# Side-chain replacements in a nanobody against a DUF1801 protein

A helical phenylalanine, with a glycine on one side and an aspartate close by, is the most distinctive residue of the site examined here. The target is a DUF1801 domain-containing protein from Alphaproteobacteria, and the binder is a nanobody of 119 residues. All structures and binding outcomes are computer predictions, not measurements.

Target sequence: MSAPPVPEPVARTIARYPAPVATRLMEIRALIFAVAARTEGVGPLTEALKWGEPAYLTEASRSGTTIRLGATRSSPDAAAVLLNCRTSLVESFRAGFADVFAFEGNRAVIMPIAGPLPQAPLILCLRAALTYRRR

Starting nanobody: QVQLQESGGGLVQAGGSLRLSCAASGITLSQSLVAWYRQTPGKQRERIAIILSEDGSIYVDSVKGRFTISRDDAKNTMYLQMNSLIPEDTAVYYCNLLSVVDHRLRQFWGRGTQVTVSS

Predicted structure:
């Protein structure tokens, strides 16, 4: 796993979720760092809490939009990727993947509860987010 | 510019097989999600197969066990192997790519190829 050690505030936050959700959040976290490392121009990520949730920012490169991890009130038993509702990201994912993920508004991509993480579509979503502001 | 070109459609008797191909130019399949859709007259286009991982694909129930999606990244081509065809499979078949282009998620569609299954 190429992801850095989890900062203590992030680890405490993830640990407060039910174990299946926490495990899925750690899997998505690993994918975020892997995609960033494999995508030119993204550079190092800042990992911190924003609005009380793990957040992944491209502060050094300014290449993307912030990715947050958590769960939604409508689906507390499922891990979610949270994205700025003013971007095209969630709308685009819903148009193509409504049979793979659930969604909440224009802000949340909700992982399936059962089965393996659908990595290929999720990697595309993460790459789009991490390069969203690139010119 | 991105172009997708389907081939391999045509008329086939029930119980027969066809292999559809979709050659891509202007975009690299290895960095894209690949899928096949079909459309019958008067109905919405339906995604029937998608590759989610190296060993994982999802199929709609009506084609499970009969159709296989695959890709050859070296030839920049995706395929749909269609076995045990039935008249209900008659449709226009479209290849579809989803990729990050110009820093946005973009879908690309082929022109479609007609498959007609006679009883």
């Amino acid at each position: 796993m190429s992801a850095p050690p989890v900062p203590e505030p992030v680890a405490r936050t993830i640990a407060r979720y039910p174990a299946p959700v926490a495990t899925r959040l750690m899997e998505i976290r690993a994918l975020i760092f892997a995609v960033a490392a494999r995508t030119e121009g993204v550079g190092p990520l800042t990992e911190a809490l924003k609005w009380g949730e793990p957040a992944y920012l491209t502060e050094a490169s300014r290449s993307g939009t912030t990715i947050r991890l958590g769960a939604t009130r409508s689906s507390p038993d499922a891990a979610a990727v949270l994205l700025n509702c003013r971007t095209s990201l969630v709308e685009s994912f819903r148009a193509g993947f409504a049979d793979v993920f659930a969604f909440e508004g224009n802000r949340a991509v909700i992982m399936p509860i059962a089965g393996p993480l659908p990595q290929a579509p999720l990697i595309l979503c993460l790459r789009a987010a991490l390069t969203y502001r690139r010119r | 510019q991105v172009q997708l070109q389907e081939s391999g459609g045509g008329l086939v008797q029930a119980g027969g097989s066809l292999r559809l191909s979709c050659a891509a130019s202007g975009i690299t399949l290895s960095q894209s999600l690949v899928a096949w859709y079909r459309q019958t007259p008067g109905k919405q286009r339906e995604r029937i197969a998608i590759i989610l991982s190296e060993d994982g694909s999802i199929y709609v129930d009506s084609v499970k066990g009969r159709f296989t999606i695959s890709r050859d990244d070296a030839k920049n081509t995706m395929y749909l192997q269609m076995n045990s065809l039935i008249p209900e499979d008659t449709a226009v078949y479209y290849c579809n790519l989803l990729s990050v282009v110009d820093h946005r998620l973009r879908q690309f569609w082929g022109r479609g190829t007609q498959v007609t299954v006679s009883s």

Residues are numbered sequentially along each chain, not by an antibody scheme. Each candidate makes one replacement in the template, the best design up to that point, and is compared with it.

## L52T

Threonine replaces binder L52 in CDR2. The starting design has no reliable docked position, so the leucine has no assignable contacts. The variant's predicted grip on the target is looser than before. Its placement is also uncertain, leaving no structural explanation, and leucine stays.

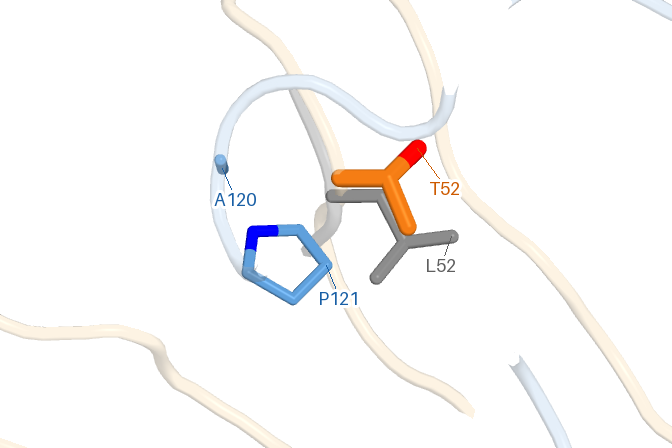
L52T near target A120 and P121, with the old side chain gray, the new one orange and target residues blue. Here and below, any dashes link polar atoms that lie close in one sampled model; the text follows the consensus of the predictions, so the two can differ.

## L33V

Binder L33 in CDR1, likewise without assignable contacts, becomes valine. The computed binding verdict is strongly favorable. The nanobody now docks in a defined position, with V33 against target F97, A120, P121 and L124. The shorter side chain probably fits this hydrophobic patch where leucine cannot. This candidate becomes the template.

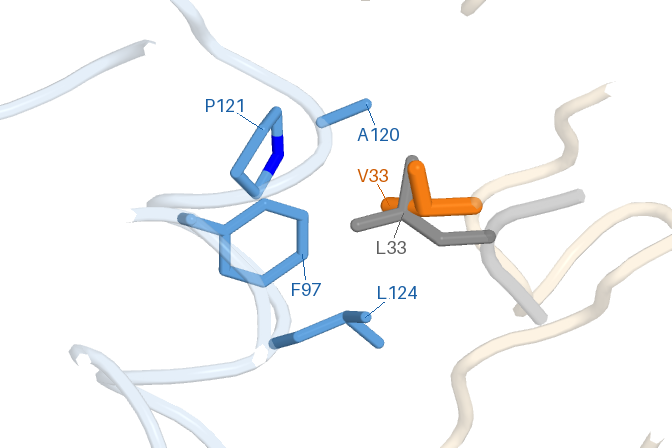
L33V with target F97, A120, P121 and L124.

## Q31Y

Tyrosine replaces binder Q31 in CDR1, whose backbone hydrogen-bonds to target R127. Computationally, this binder binds far less favorably than the template. Y31 only grazes target L124 and R127. Binder L52 gains target P118, but CDR3 loses its contacts with target R127 and Y132, suggesting that the ring displaces that loop. Glutamine stays.

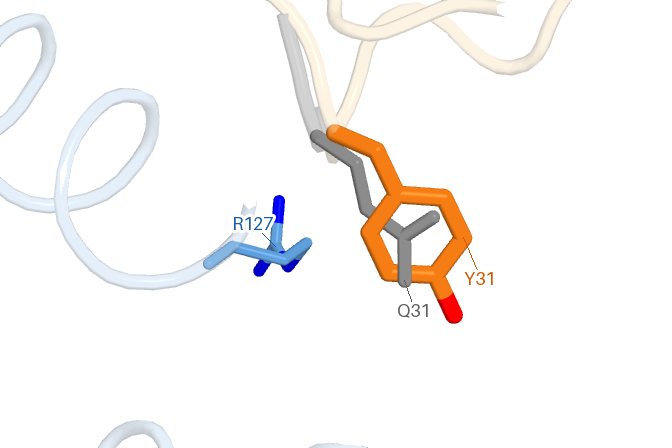
Q31Y with target R127.

## H103E

Binder H103 in CDR3, which rests against target T131 and R134, becomes glutamate. Predicted recognition of the target is much poorer than in the template. E103 keeps T131 and forms salt bridges with target R134 and R135, while binder L52 gains target P118. Exposed charge pairs may not repay the cost of shedding water and losing the ring's packing. Histidine stays.

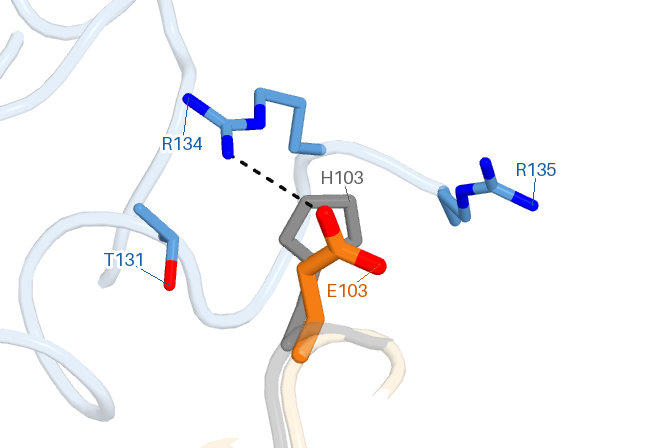
H103E with target T131, R134 and R135.

## G56D

Aspartate replaces binder G56 in CDR2, which has no persistent target contact. The expected effect on affinity is beneficial. D56 only brushes target P116, but binder R47, in the framework, now meets target D99, and binder L52 meets target P118. The benefit may be indirect, through a better-seated CDR2. The template now carries L33V and G56D.

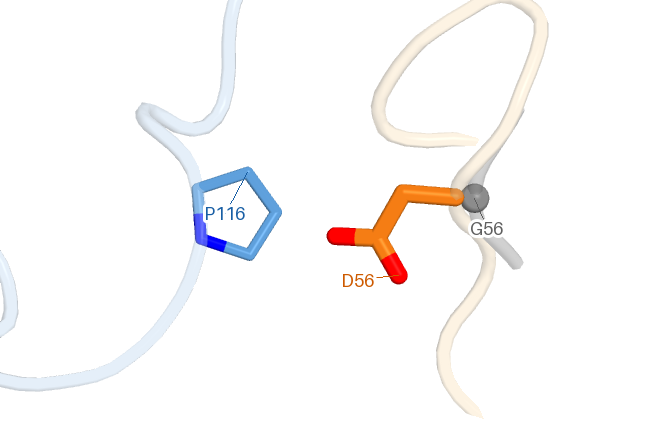
G56D with target P116.

## V33P

Binder V33, seated against target F97, A120, P121 and L124, becomes proline. The variant's modelled grip is far looser than before. P33 touches the same residues, yet binder R47 and R104 lose packing against target D99 and Y132, respectively. Proline's constrained backbone and missing amide hydrogen may distort the surrounding structure. Valine stays.

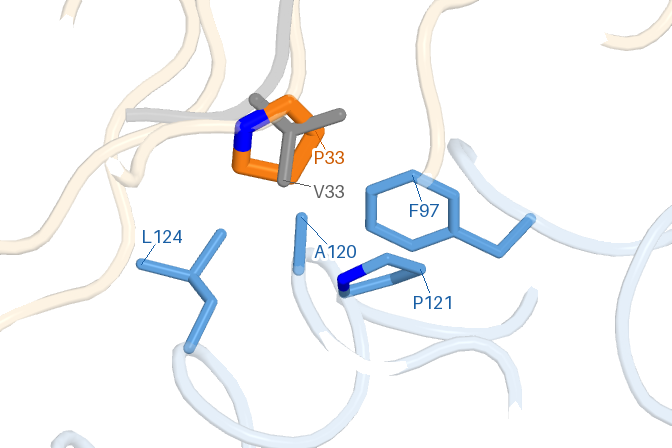
V33P with target F97, A120, P121 and L124.

## I58R

Arginine replaces binder I58 in CDR2, which makes only glancing contact with target D99. The predicted binding verdict is neutral. R58 hydrogen-bonds to the backbone of D99, a gain perhaps offset by the cost of ordering and desolvating its large charged group. The template is unchanged.

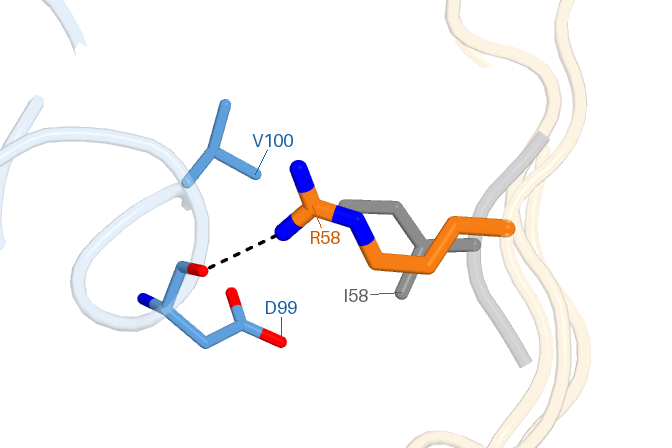
I58R with target D99 and V100.

## L105T

Binder L105 in CDR3, which lies against target S92, F93 and L124, becomes threonine. In the model, this binder compares very unfavorably with the template. T105 retains only S92, and binder R47, V100 and R104 also lose contacts. A short, polar side chain apparently cannot span this largely hydrophobic surface. Leucine stays.

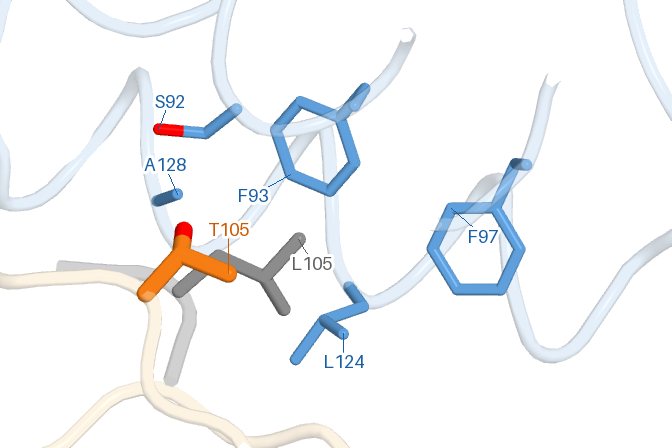
L105T with target S92, F93, F97, L124 and A128.

## H103W

Tryptophan replaces binder H103, the neighbor of target T131 and R134. Predicted recognition is poorer than in the template. W103 keeps both contacts and adds target R135. However, binder R104 loses target Y132 and sits near the like charge of R135, and binder R47 loses packing against target D99. The larger ring probably shifts its neighbor unfavorably. Histidine stays.

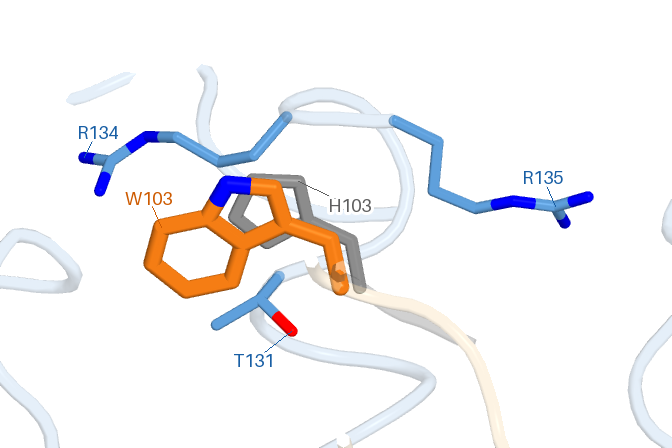
H103W with target T131, R134 and R135.

## V100F

Binder V100 in CDR3, nestled against target L124, R127 and A128, becomes phenylalanine. The expected effect on affinity is strongly detrimental. F100 keeps only A128. New contacts appear with target Q119 and Y132, but binder R47 loses target G96 and D99, and binder I50 loses target F97. The ring seems too large and may tilt the nanobody. Valine stays.

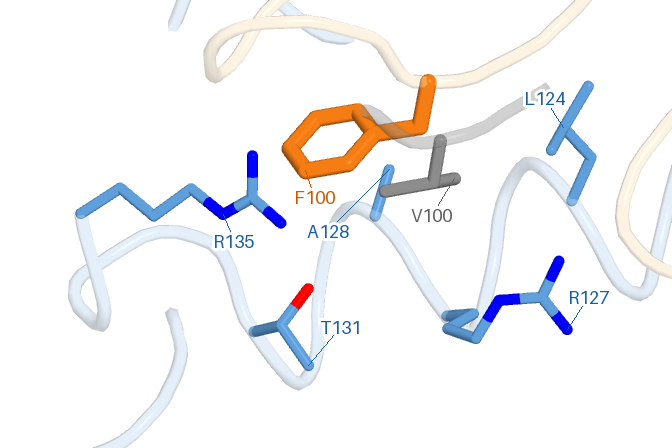
V100F with target L124, R127, A128, T131 and R135.

## V100I

Isoleucine adds one carbon to binder V100, in the same niche of target L124, R127 and A128. The variant's predicted grip is much looser than before. I100 keeps these partners, but binder R47 and R104 lose packing against target D99 and Y132, respectively. Together with V100F, this suggests a tight size limit. The template keeps valine.

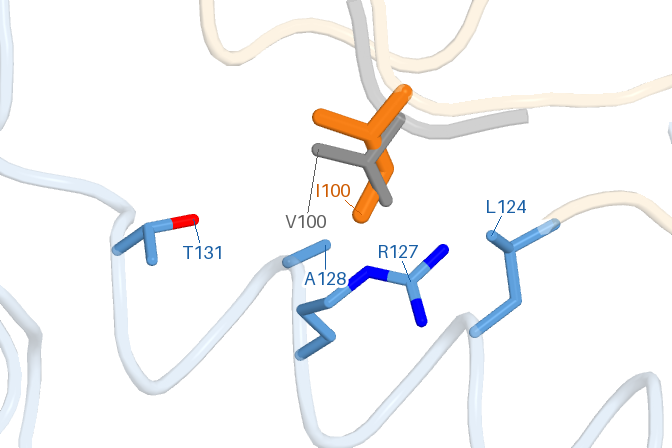
V100I with target L124, R127, A128 and T131.

## I58K

Binder I58, at the fringe of target D99, becomes lysine. The computed binding verdict is favorable. K58 hydrogen-bonds to the backbone of D99 and brings positive charge near that acidic residue. Arginine makes the same bond without a predicted gain, so the contacts do not explain lysine's advantage. I58K joins L33V and G56D in the template.

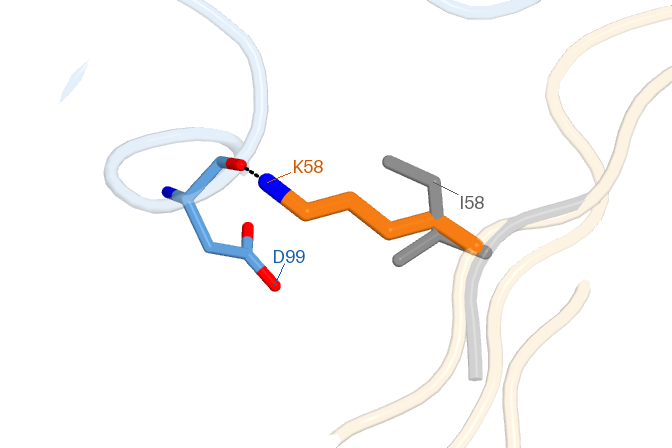
I58K with target D99.

## L52N

Asparagine replaces binder L52, which now lies against target V100, P118 and P121 and forms backbone-to-backbone hydrogen bonds with target Q119 and A120. Computationally, this binder binds far less favorably than the template. It no longer docks reliably. A polar amide probably suits the valine and prolines poorly, consistent with the earlier threonine result. Leucine stays.

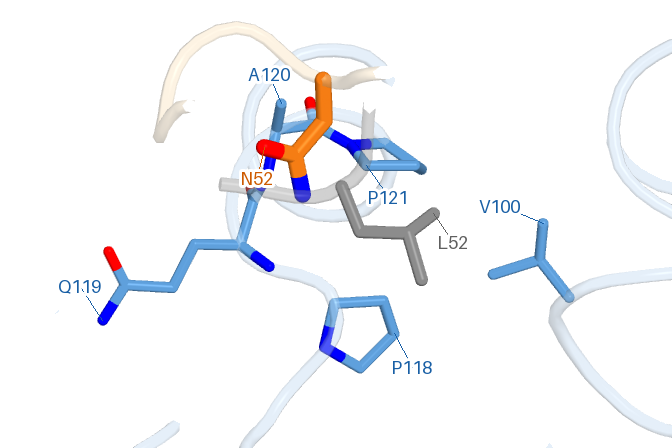
L52N, overlaid on the template's pose, with target V100, P118, Q119, A120 and P121.

## V33I

Binder V33, in the patch of target F97, A120, P121 and L124, becomes isoleucine. Predicted recognition is far poorer than in the template. I33 loses L124, which binder L98 picks up, and binder L105 gains target A128. Binder L52 loses target P118 and Q119, and binder R47 loses packing against target D99. As with the original leucine, an extra carbon seems to crowd the patch. Valine stays.

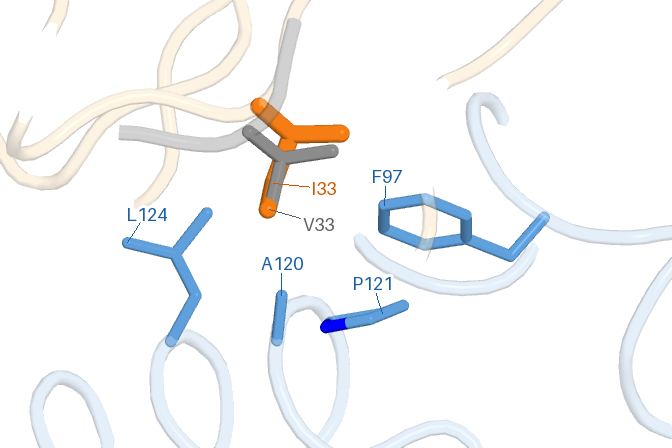
V33I with target F97, A120, P121 and L124.

## L52Y

Tyrosine replaces binder L52, which covers target V100, P118 and P121 and bonds to the backbone of target Q119 and A120. The expected effect on affinity is strongly detrimental. Y52 keeps the packing but loses the Q119 bond, while binder R47, I50 and K58 lose contacts with target G96, F97 and D99, respectively. The long ring may push the surfaces apart. Leucine stays.

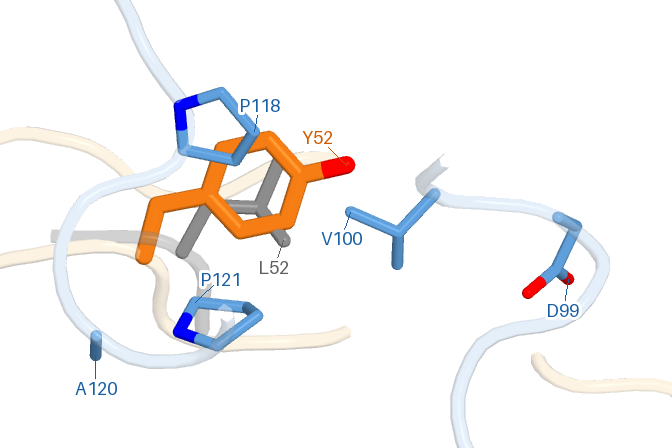
L52Y with target D99, V100, P118, A120 and P121.

## L52F

Binder L52, with the same hydrophobic partners and backbone bonds, becomes phenylalanine. The variant's modelled grip is looser than before. F52 keeps the packing but loses both backbone bonds, and binder I50 loses target F97, although binder Q107 gains a hydrogen bond to the backbone of target A95. Aromatic bulk again appears to be the obstacle, less severely without tyrosine's hydroxyl. Leucine stays.

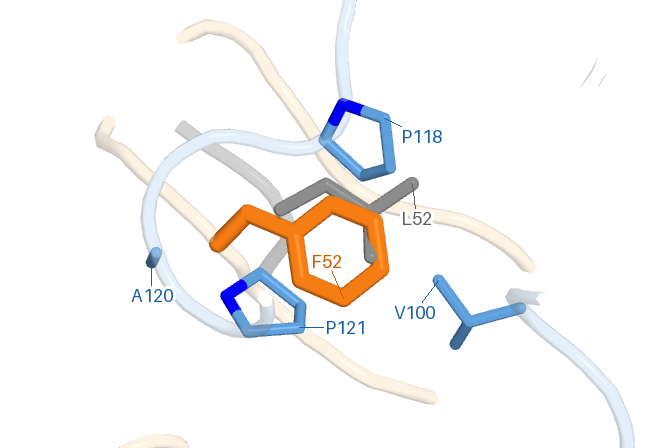
L52F with target V100, P118, A120 and P121.

## S53N

Asparagine replaces binder S53 in CDR2, which lightly touches target Q119. The predicted binding verdict is neutral. N53 hydrogen-bonds to the backbone of target L117, and binder Q107 to that of target A95. These peripheral bonds may simply replace bonds to water. The template is unchanged.

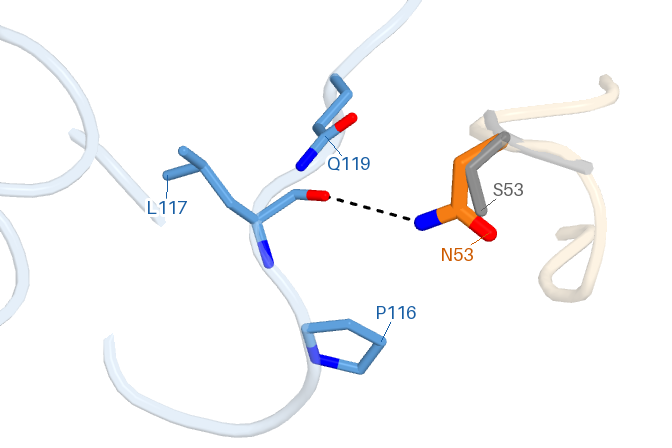
S53N with target P116, L117 and Q119.

## R104L

Binder R104 in CDR3, which leans on target Y132 and hydrogen-bonds to its backbone, becomes leucine. In the model, this binder binds comparably to the template. L104 only skims target S88 and Y132, while binder Q107 bonds to the backbone of target A95. The arginine's contacts may contribute little, or be offset by repulsion from the target's nearby arginines. The template keeps R104.

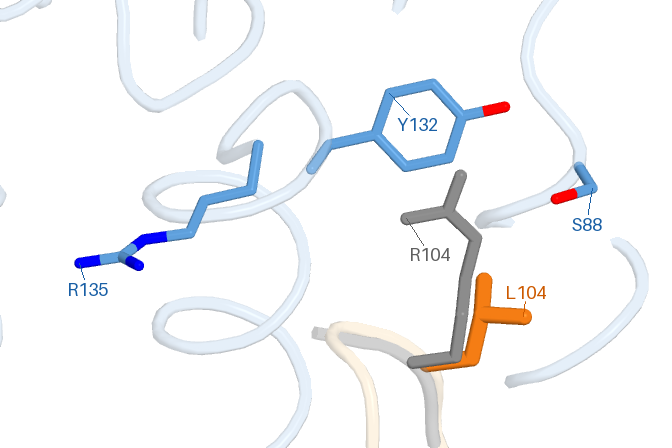
R104L with target S88, Y132 and R135.

## The resulting design

The best design carries L33V, G56D and I58K. It is predicted to bind far better than the starting nanobody, and its interface is modelled with confidence.

Final nanobody: QVQLQESGGGLVQAGGSLRLSCAASGITLSQSVVAWYRQTPGKQRERIAIILSEDDSKYVDSVKGRFTISRDDAKNTMYLQMNSLIPEDTAVYYCNLLSVVDHRLRQFWGRGTQVTVSS

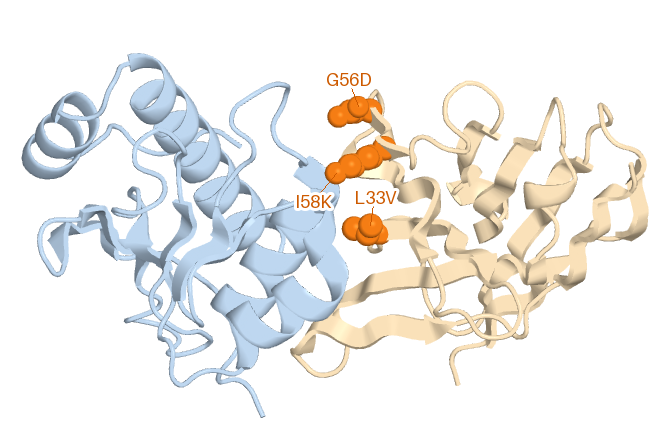
The final complex, with the target pale blue, the binder pale orange and side chains that differ from the start as orange spheres.

## What the target wants from a binder

The predictions favor closely sized aliphatic side chains on the hydrophobic surface around target F97 and L124. Valine is preferred at binder 33, facing target F97, A120, P121 and L124, and at binder 100, facing target L124, R127 and A128. Leucine is preferred at binder 52, where it covers target V100, P118 and P121 while allowing backbone pairing. It also suits binder 105, which in the final model meets target F93, F97 and L124. Binder I50 and L98 add packing against F97, though neither is varied here.

At the rim, the predictions favor lysine at binder 58 and aspartate at 56, with glutamine retained at 31 and histidine at 103. Binder R47, also unvaried, forms a salt bridge with target D99 and a hydrogen bond to the backbone of target G96. Binder positions 53 and 104 tolerate the replacements tried.

The models argue against even one extra carbon at binder 33 or 100, proline at 33, polar residues at 52 or 105, and large rings at 31, 52, 100 or 103. An added salt bridge or hydrogen bond does not by itself ensure a predicted gain, so a replacement is best judged by its effect on the whole interface.